The binder, a nanobody, covers a mostly helical surface of a DUF3572 domain-containing protein from Aureimonas. Leucines and phenylalanines give this surface a hydrophobic center, with serines, charged side chains and a short loop nearby.

Target sequence: MINENYRSGNHEAQQTASGLAVEALSFIASDGLLFSRFLRLTGLELENLRQAADEPAFLAGVLDFVLSDERILTDFAAHIDVPPERVAAARRVMAGPYAESYS

Starting nanobody: QVQLVESGGGVVQPGRSLRLSCAASGFTLLIVAMGWYRQAPGKQRELVARIVLFGDITNYADSVKGRFTISRDNSKNTMYLQMNSLKPEDTAVYYCAALVVGPDRDANLYWGQGTQVTVSS

Co-folded model of the target and the binder:
């Protein structure tokens, strides 16, 4: 009856970083040129997009895309009213030592 | 070609509800995001609500959170905006928008012609 699979610190940090990645996905999906560039750089096949969106690696890739270009990063950070450093920090949390060892 | 047709606008009293619909057509198979924007006279067009269809991610303007709900039905090409507790400040032309990826993997944003919503006594 108790949910013993959840780890408090790492779960919350991952959820926060995932939240920023979700906001970043919504941001690039509002602009045709940005979304076209994202598809070209990731090589994602259109029919696989929905399944890819459920994967943690996809969300990390969205943040990598935003972080790859100073203009994109600046615009996104302003859009959600956070310092650009928060986006970089979110990416590092998603690449943390190991979330897979205790799901 | 991709076409977006809005419906459901009208004149209502404050506190009432309306449901807007946006039907997308033109045999485009991959709509990746849809949204509602509004423009009141003398103001800039503003985002009201957006849904990213993969992952069902929604965003709302602060002014409508808790009152408006964006959704889609089992048909992938129709989107709705349920507008509850309408206020005179919600008076605007409401536009449907869709981000659509074509066969060449380019994404383009398409717009409807708009539907008027008027909230007044």
């Amino acid at each position: 009856m108790i949910n013993e699979n959840y780890r408090s610190g790492n779960h919350e940090a991952q959820q926060t970083a995932s939240g920023l990645a979700v906001e970043a996905l919504s941001f690039i999906a509002s602009d045709g040129l940005l979304f076209s560039r994202f598809l070209r750089l990731t090589g994602l096949e259109l029919e696989n997009l929905r399944q890819a969106a459920d994967e943690p690696a996809f969300l990390a890739g969205v943040l990598d895309f935003v972080l790859s270009d100073e203009r994109i990063l600046t615009d996104f950070a302003a859009h959600i009213d956070v310092p650009p450093e928060r986006v970089a920090a979110a990416r590092r949390v998603m690449a943390g030592p190991y979330a897979e060892s205790y799901s | 070609q991709v076409q977006l047709v809005e419906s459901g606008g009208g004149v209502v009293q404050p506190g009432r509800s309306l449901r807007l619909s946006c039907a997308a057509s033109g045999f485009t198979l991959l709509i990746v995001a849809m949204g509602w924007y509004r423009q009141a006279p003398g103001k800039q067009r503003e985002l009201v609500a957006r849904i990213v269809l993969f992952g069902d991610i929604t965003n709302y303007a602060d002014s409508v959170k808790g009152r408006f709900t964006i959704s889609r039905d089992n048909s992938k090409n129709t989107m709705y905006l349920q507008m509850n507790s309408l206020k005179p400040e919600d008076t605007a032309v409401y536009y449907c928008a869709a981000l659509v990826v074509g066969p060449d993997r380019d994404a383009n944003l398409y717009w409807g012609q708009g539907t008027q919503v008027t909230v007044s006594s």

All structures and outcomes here are computed rather than measured, and may be mistaken. Numbering is sequential along each chain, with no antibody scheme. Each round edits the template, meaning the best design so far.

In round 1, our calculations indicate that F54L/L109W strongly favors complex formation. In CDR2, Leu54 keeps target Leu49, Arg50 and Ala53 but gives up Leu25, Phe35 and Phe58. In CDR3, Leu109 only grazes target Ser30, whereas Trp109 rests against it and hydrogen-bonds to the target backbone at Ala29 and Ser30. The indole's broad face and NH donor plausibly outweigh the lost packing, though neither edit is tested alone. This variant becomes the template.

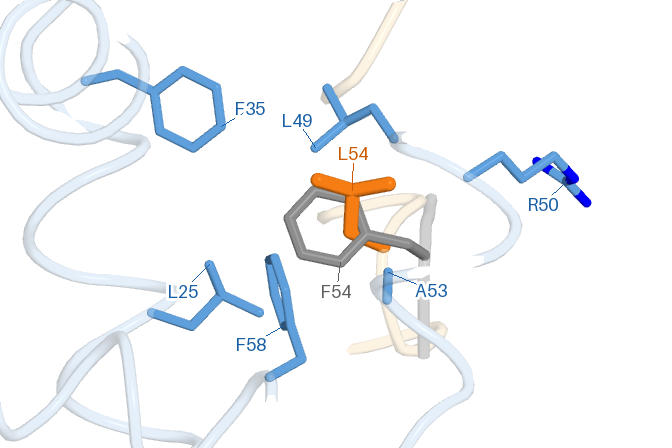
F54L among target Leu25, Phe35, Leu49 and Phe58, with the old side chain gray, the new one orange and target residues blue. Here and below, any dashes link polar atoms that lie close in one sampled model; the description keeps to bonds found in a majority of the models.

In round 2, the R105G change seems to hurt predicted binding. Arg105 in CDR3 lies against target Gly43 and Leu46 and hydrogen-bonds to the backbone of target Leu44. Glycine has no side chain to reach that loop and merely brushes target Ser36 and Leu39. New contacts elsewhere, including some at the target's N-terminus, do not compensate.

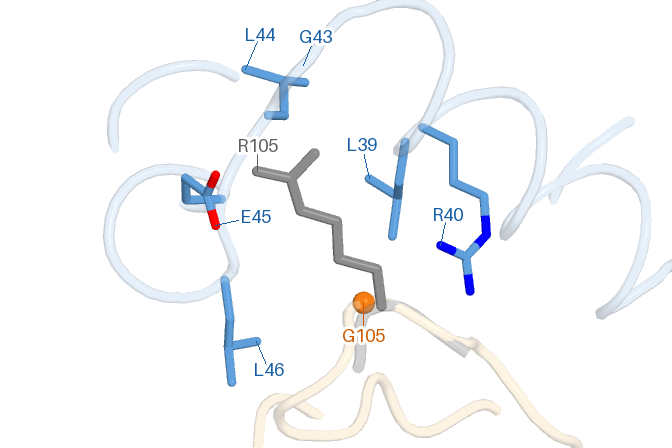
R105G beside the target loop from Gly43 to Leu46.

In round 3, L30S/V52T/L54I is predicted to strongly disfavor binding. In the template, Leu30 touches target Leu49, Val52 sits on target Leu25, Ser26 and Ala29, and Leu54 meets the target helix around Arg50. The variant cannot be placed reliably, so contacts cannot show which edit is responsible.

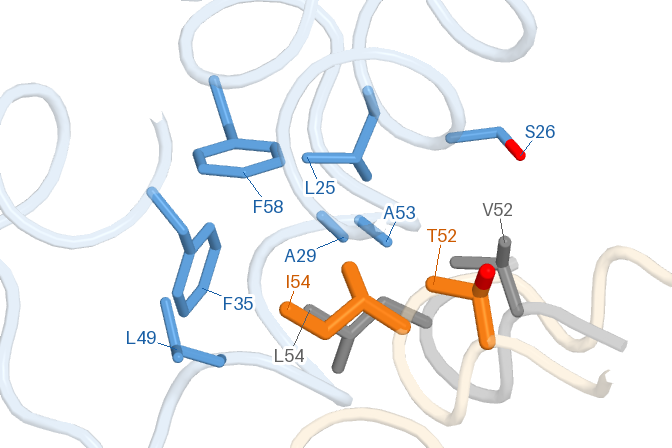
L54I and V52T near target Leu25, Ser26, Ala29 and Leu49.

In round 4, the I57F/P103I/R105I variant is expected to bind much worse. Phe57 in CDR2 keeps target Val22 but loses Leu25, while position 103 still only skims target Leu46. Ile105 packs against target Leu39 and Leu46 but lacks arginine's hydrogen bond to the loop. The pose also shifts, and binder Arg50 comes away from target Ser30, so several losses may add up.

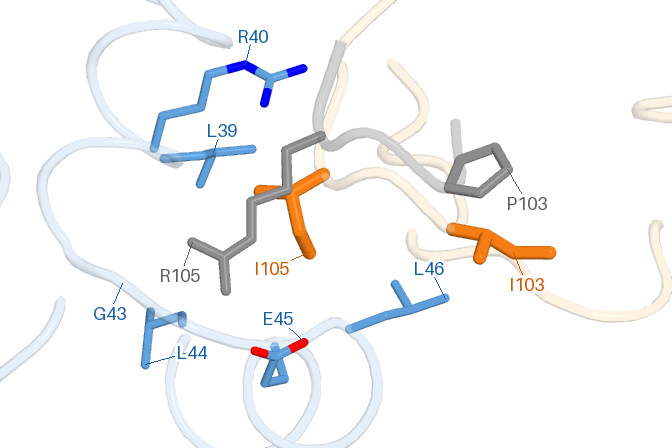
R105I and P103I near target Leu39, Leu44 and Leu46.

In round 5, our model suggests that L30S enhances recognition of the target. This CDR1 position trades packing against target Leu49 for a light touch on target Leu46. Meanwhile binder Leu29 gains a backbone hydrogen bond to target Arg50, and binder Arg105 gains packing against target Leu44. The smaller side chain may let its neighbors settle more favorably. L30S joins the template.

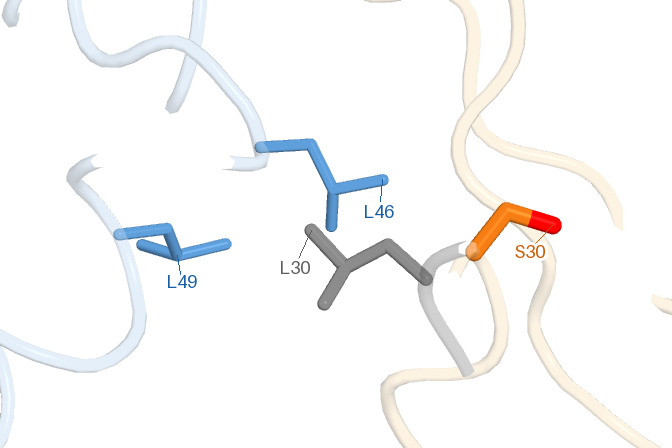
L30S beside target Leu46 and Leu49.

In round 6, the I31W/R105W/W109I variant loses a great deal of predicted affinity. In the template, the backbone of Ile31 bonds to target Arg50, Arg105 bonds to the target loop and forms a salt bridge with its Glu45, and Trp109 bonds to target Ala29 and Ser30. No dependable pose emerges for the variant. Removing two polar anchors from CDR3 is a plausible cause.

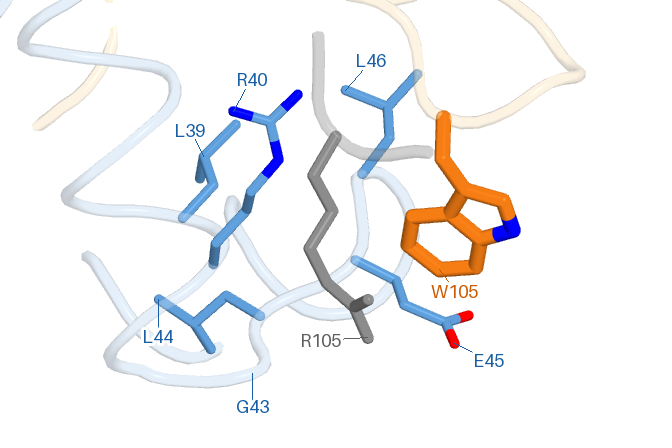
R105W, laid onto the template's pose, near target Leu39, Leu44 and Glu45.

In round 7, our calculations indicate that L54E disfavors complex formation. Glu54 forms a salt bridge with target Arg50 but gives up leucine's packing against target Leu49, Arg50 and Ala53. The ion pair apparently does not repay the loss of hydrophobic contact.

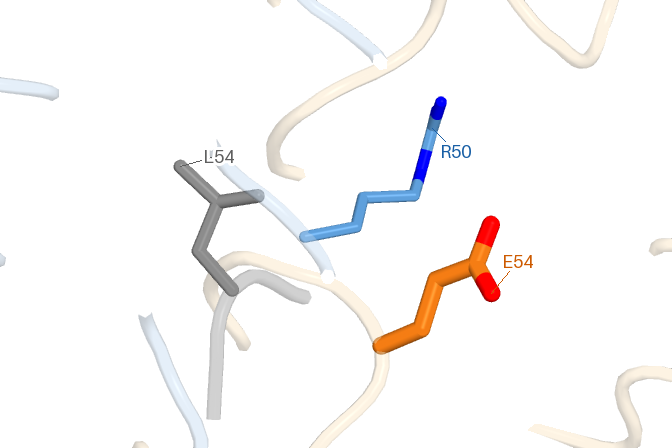
L54E beside target Arg50, with the old binder laid onto the new pose.

In round 8, the I31D change seems to hurt badly in the calculations. Ile31 in CDR1 bonds to target Arg50 through its backbone, which aspartate could in principle also do, yet the variant finds no convincing placement. The contacts leave this loss unexplained.

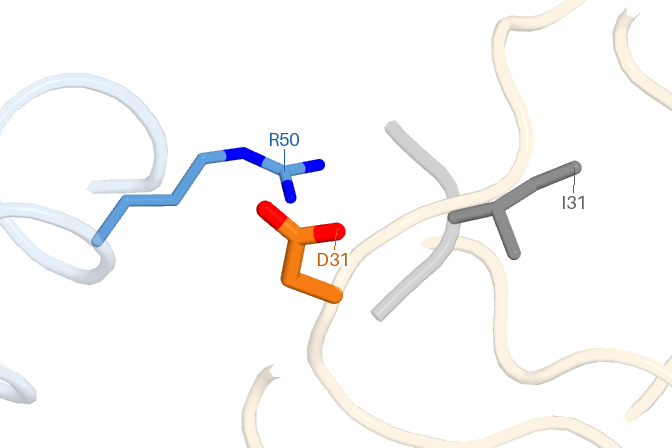
I31D, laid onto the template's pose, beside target Arg50.

In round 9, L29S/L54F has a roughly neutral influence on predicted binding. Ser29 only grazes target Leu46, and the backbone bonds from binder positions 29 and 31 to target Arg50 disappear. Phe54 packs against target Arg50 alone, where leucine also reaches Leu49 and Ala53. Why these losses cost so little is unclear, and the template stays as it is.

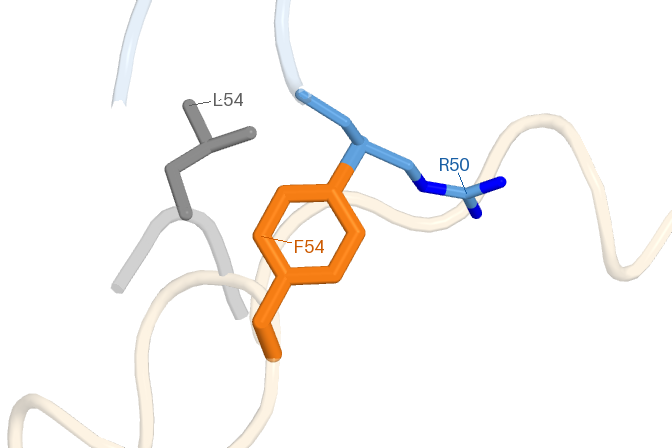
L54F beside target Arg50, with the old binder laid onto the new pose.

In round 10, the R105L variant probably binds much worse, according to the model. Leu105 still packs against target Leu39 and Arg40, and its backbone bonds to target Ser36. However, the hydrogen bonds to the target backbone at Gly43 and Leu44 are gone, as is the salt bridge with target Glu45. This single edit suggests that nonpolar bulk cannot replace arginine's charged, hydrogen-donating tip.

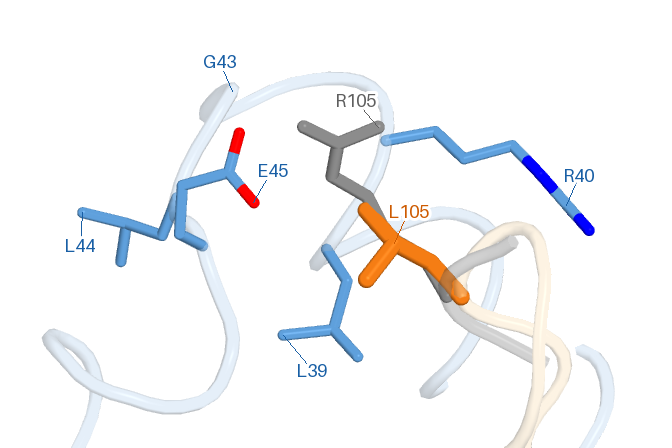
R105L among target Leu39, Arg40, Gly43, Leu44 and Glu45.

In round 11, our model suggests that N59E/A107P/W109Q severely hinders recognition. All three template residues make hydrogen bonds: Asn59 to target Ser26, the Ala107 backbone to target Ser36, and Trp109 to target Ala29 and Ser30. Proline lacks a backbone NH and glutamine lacks the indole's packing surface. Either could matter, but the variant has no trustworthy pose to check.

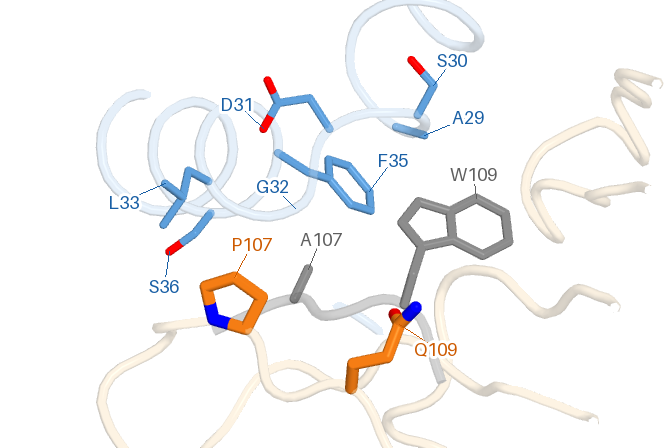
A107P and W109Q near target Ala29, Ser30, Phe35 and Ser36.

In round 12, the I31W/D106T variant loses much of its computed affinity. Trp31 makes no lasting target contact, forfeiting the backbone bond to target Arg50, while position 106 is peripheral before and after. Binder Arg105 also loses packing against target Arg40 and Leu44, so part of the cost may be indirect.

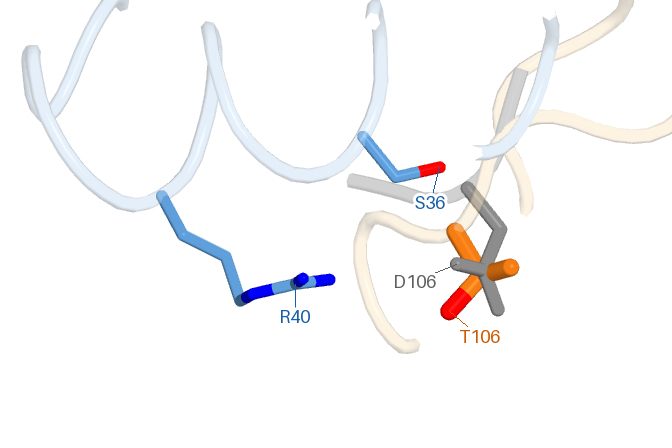
D106T near target Ser36 and Arg40.

In round 13, our calculations indicate that R50L/I57V strongly disfavors complex formation. In the template, binder Arg50 in CDR2 forms a salt bridge with target Glu4, hydrogen-bonds to target Tyr6 and leans on target Ser30. Binder Ile57 covers target Val22 and Leu25. The variant's position is uncertain, but leucine cannot supply those polar interactions and valine has less reach.

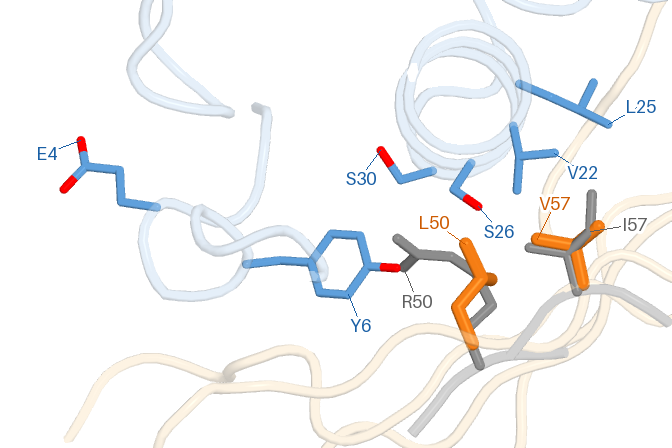
R50L and I57V with target Glu4, Tyr6, Val22, Leu25 and Ser30.

In round 14, the L54I change seems to hurt modeled binding greatly. Ile54 keeps target Leu49 and Arg50 and exchanges Ala53 for Leu25, while binder Arg105 loses packing against target Leu44. Such modest differences hardly explain the size of the drop, though branching next to the backbone may fit poorly here.

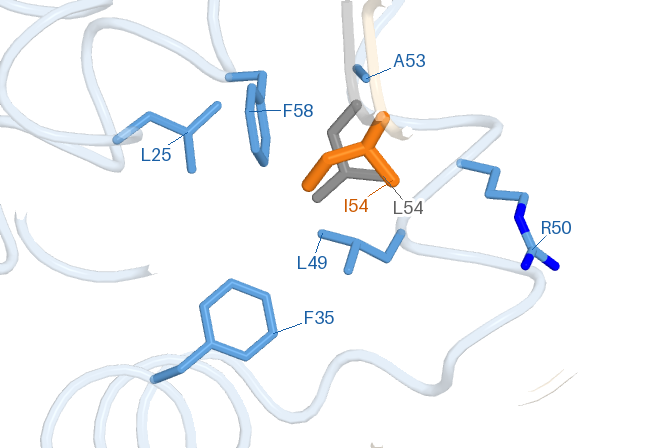
L54I among target Leu25, Leu49, Arg50 and Ala53.

In round 15, L29S/L54F/G55V is predicted to favor binding. Gly55 has no stable contact, whereas Val55 packs against target Leu25, which binder Val52 and Ile57 release. Phe54 now reaches target Leu25, Phe35, Leu49 and Arg50, and binder Val101 gains target Phe35, although the CDR1 backbone bonds to target Arg50 are again lost. Only G55V separates this variant from round 9, so valine makes the difference in this background, perhaps by helping seat the aromatic ring. All three edits enter the template.

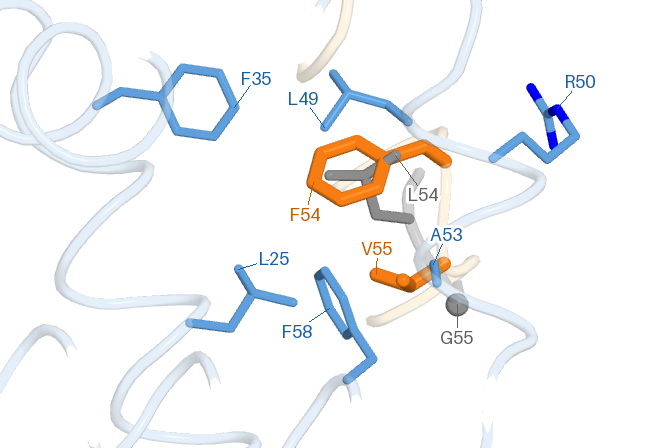
L54F and G55V among target Leu25, Phe35, Leu49 and Arg50.

In round 16, the N59D variant is expected to bind about equally well. Asp59 in CDR2 preserves the hydrogen bond to target Ser26, as its similar shape would suggest. An added hydrogen bond and packing with target Tyr6 bring no clear benefit, and the template keeps asparagine.

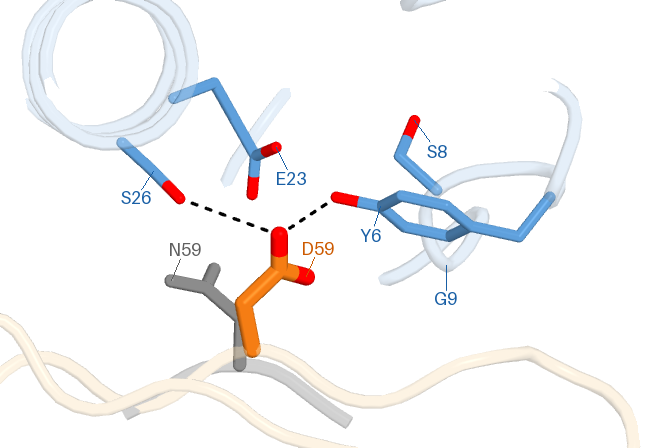
N59D near target Tyr6, Glu23 and Ser26.

In round 17, our model suggests that V101L hinders recognition. Val101 in CDR3 fits against target Phe35, Leu39 and Leu46. Leucine keeps the two leucine contacts but loses Phe35, and binder Phe54 loses target Leu25. The longer side chain may disturb the fit across this shared hydrophobic patch.

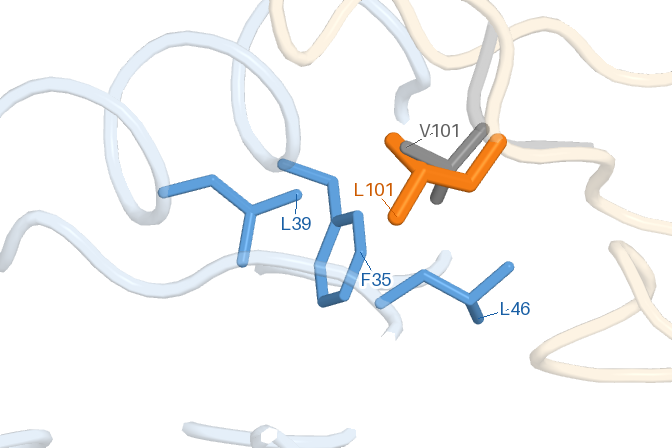
V101L among target Phe35, Leu39 and Leu46.

In round 18, the R50N/F54I/A107D variant suffers a large loss of predicted affinity. In the template, binder Arg50 bonds to the backbone of target Ser26, Phe54 occupies the hydrophobic center, and Ala107 lies against target Phe35. No reliable pose results. Shorter reach, a missing ring and a charge beside a nonpolar surface could each contribute.

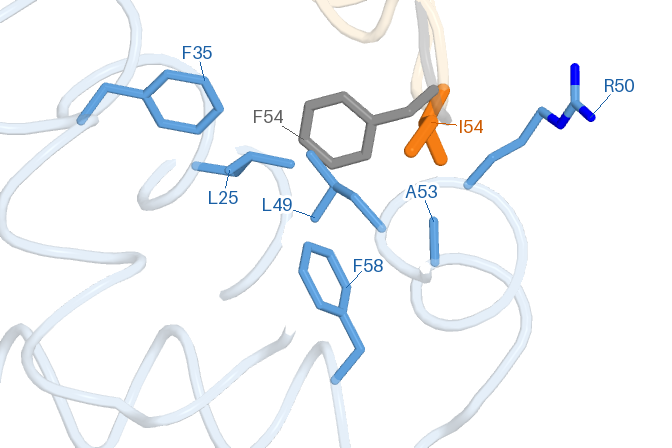
F54I among target Leu25, Phe35, Leu49 and Arg50.

The best design overall is the round 15 template, predicted to be far better than the start. It differs from the start by L29S/L30S/G55V/L109W, with position 54 back at phenylalanine.

Final nanobody: QVQLVESGGGVVQPGRSLRLSCAASGFTSSIVAMGWYRQAPGKQRELVARIVLFVDITNYADSVKGRFTISRDNSKNTMYLQMNSLKPEDTAVYYCAALVVGPDRDANWYWGQGTQVTVSS

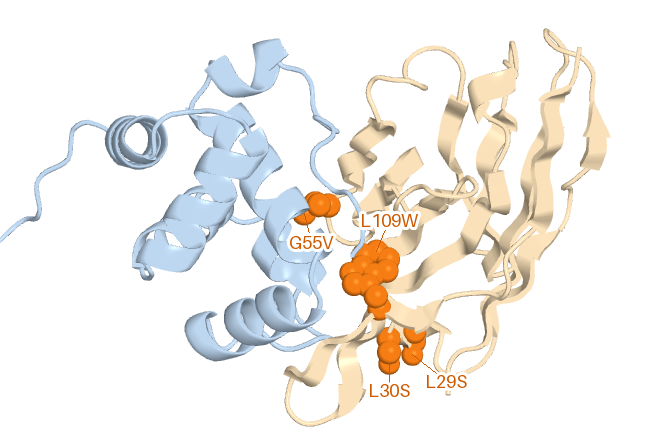
The final complex, with the target pale blue, the binder pale orange and the side chains that differ from the start as orange spheres.

Against this target, the predictions favor a closely fitted hydrophobic center flanked by hydrogen bonds. Binder Phe54, paired with Val55, covers the patch around target Leu25, Phe35 and Leu49, while binder Val32, Leu99, Val101 and Ala107 surround target Phe35 with aliphatic side chains. On one flank, binder position 105 does best with arginine, which bonds to the target's loop backbone and Glu45. On the other, binder Trp109 and Arg50 hydrogen-bond to the target backbone between Ser26 and Ser30, although neither is tested alone. Binder position 59 accepts asparagine or aspartate, and position 30 prefers serine to leucine.

The predictions argue against replacing binder Arg105 with a nonpolar residue or glycine, putting isoleucine or glutamate at 54, lengthening Val101 to leucine, or placing aspartate at 31.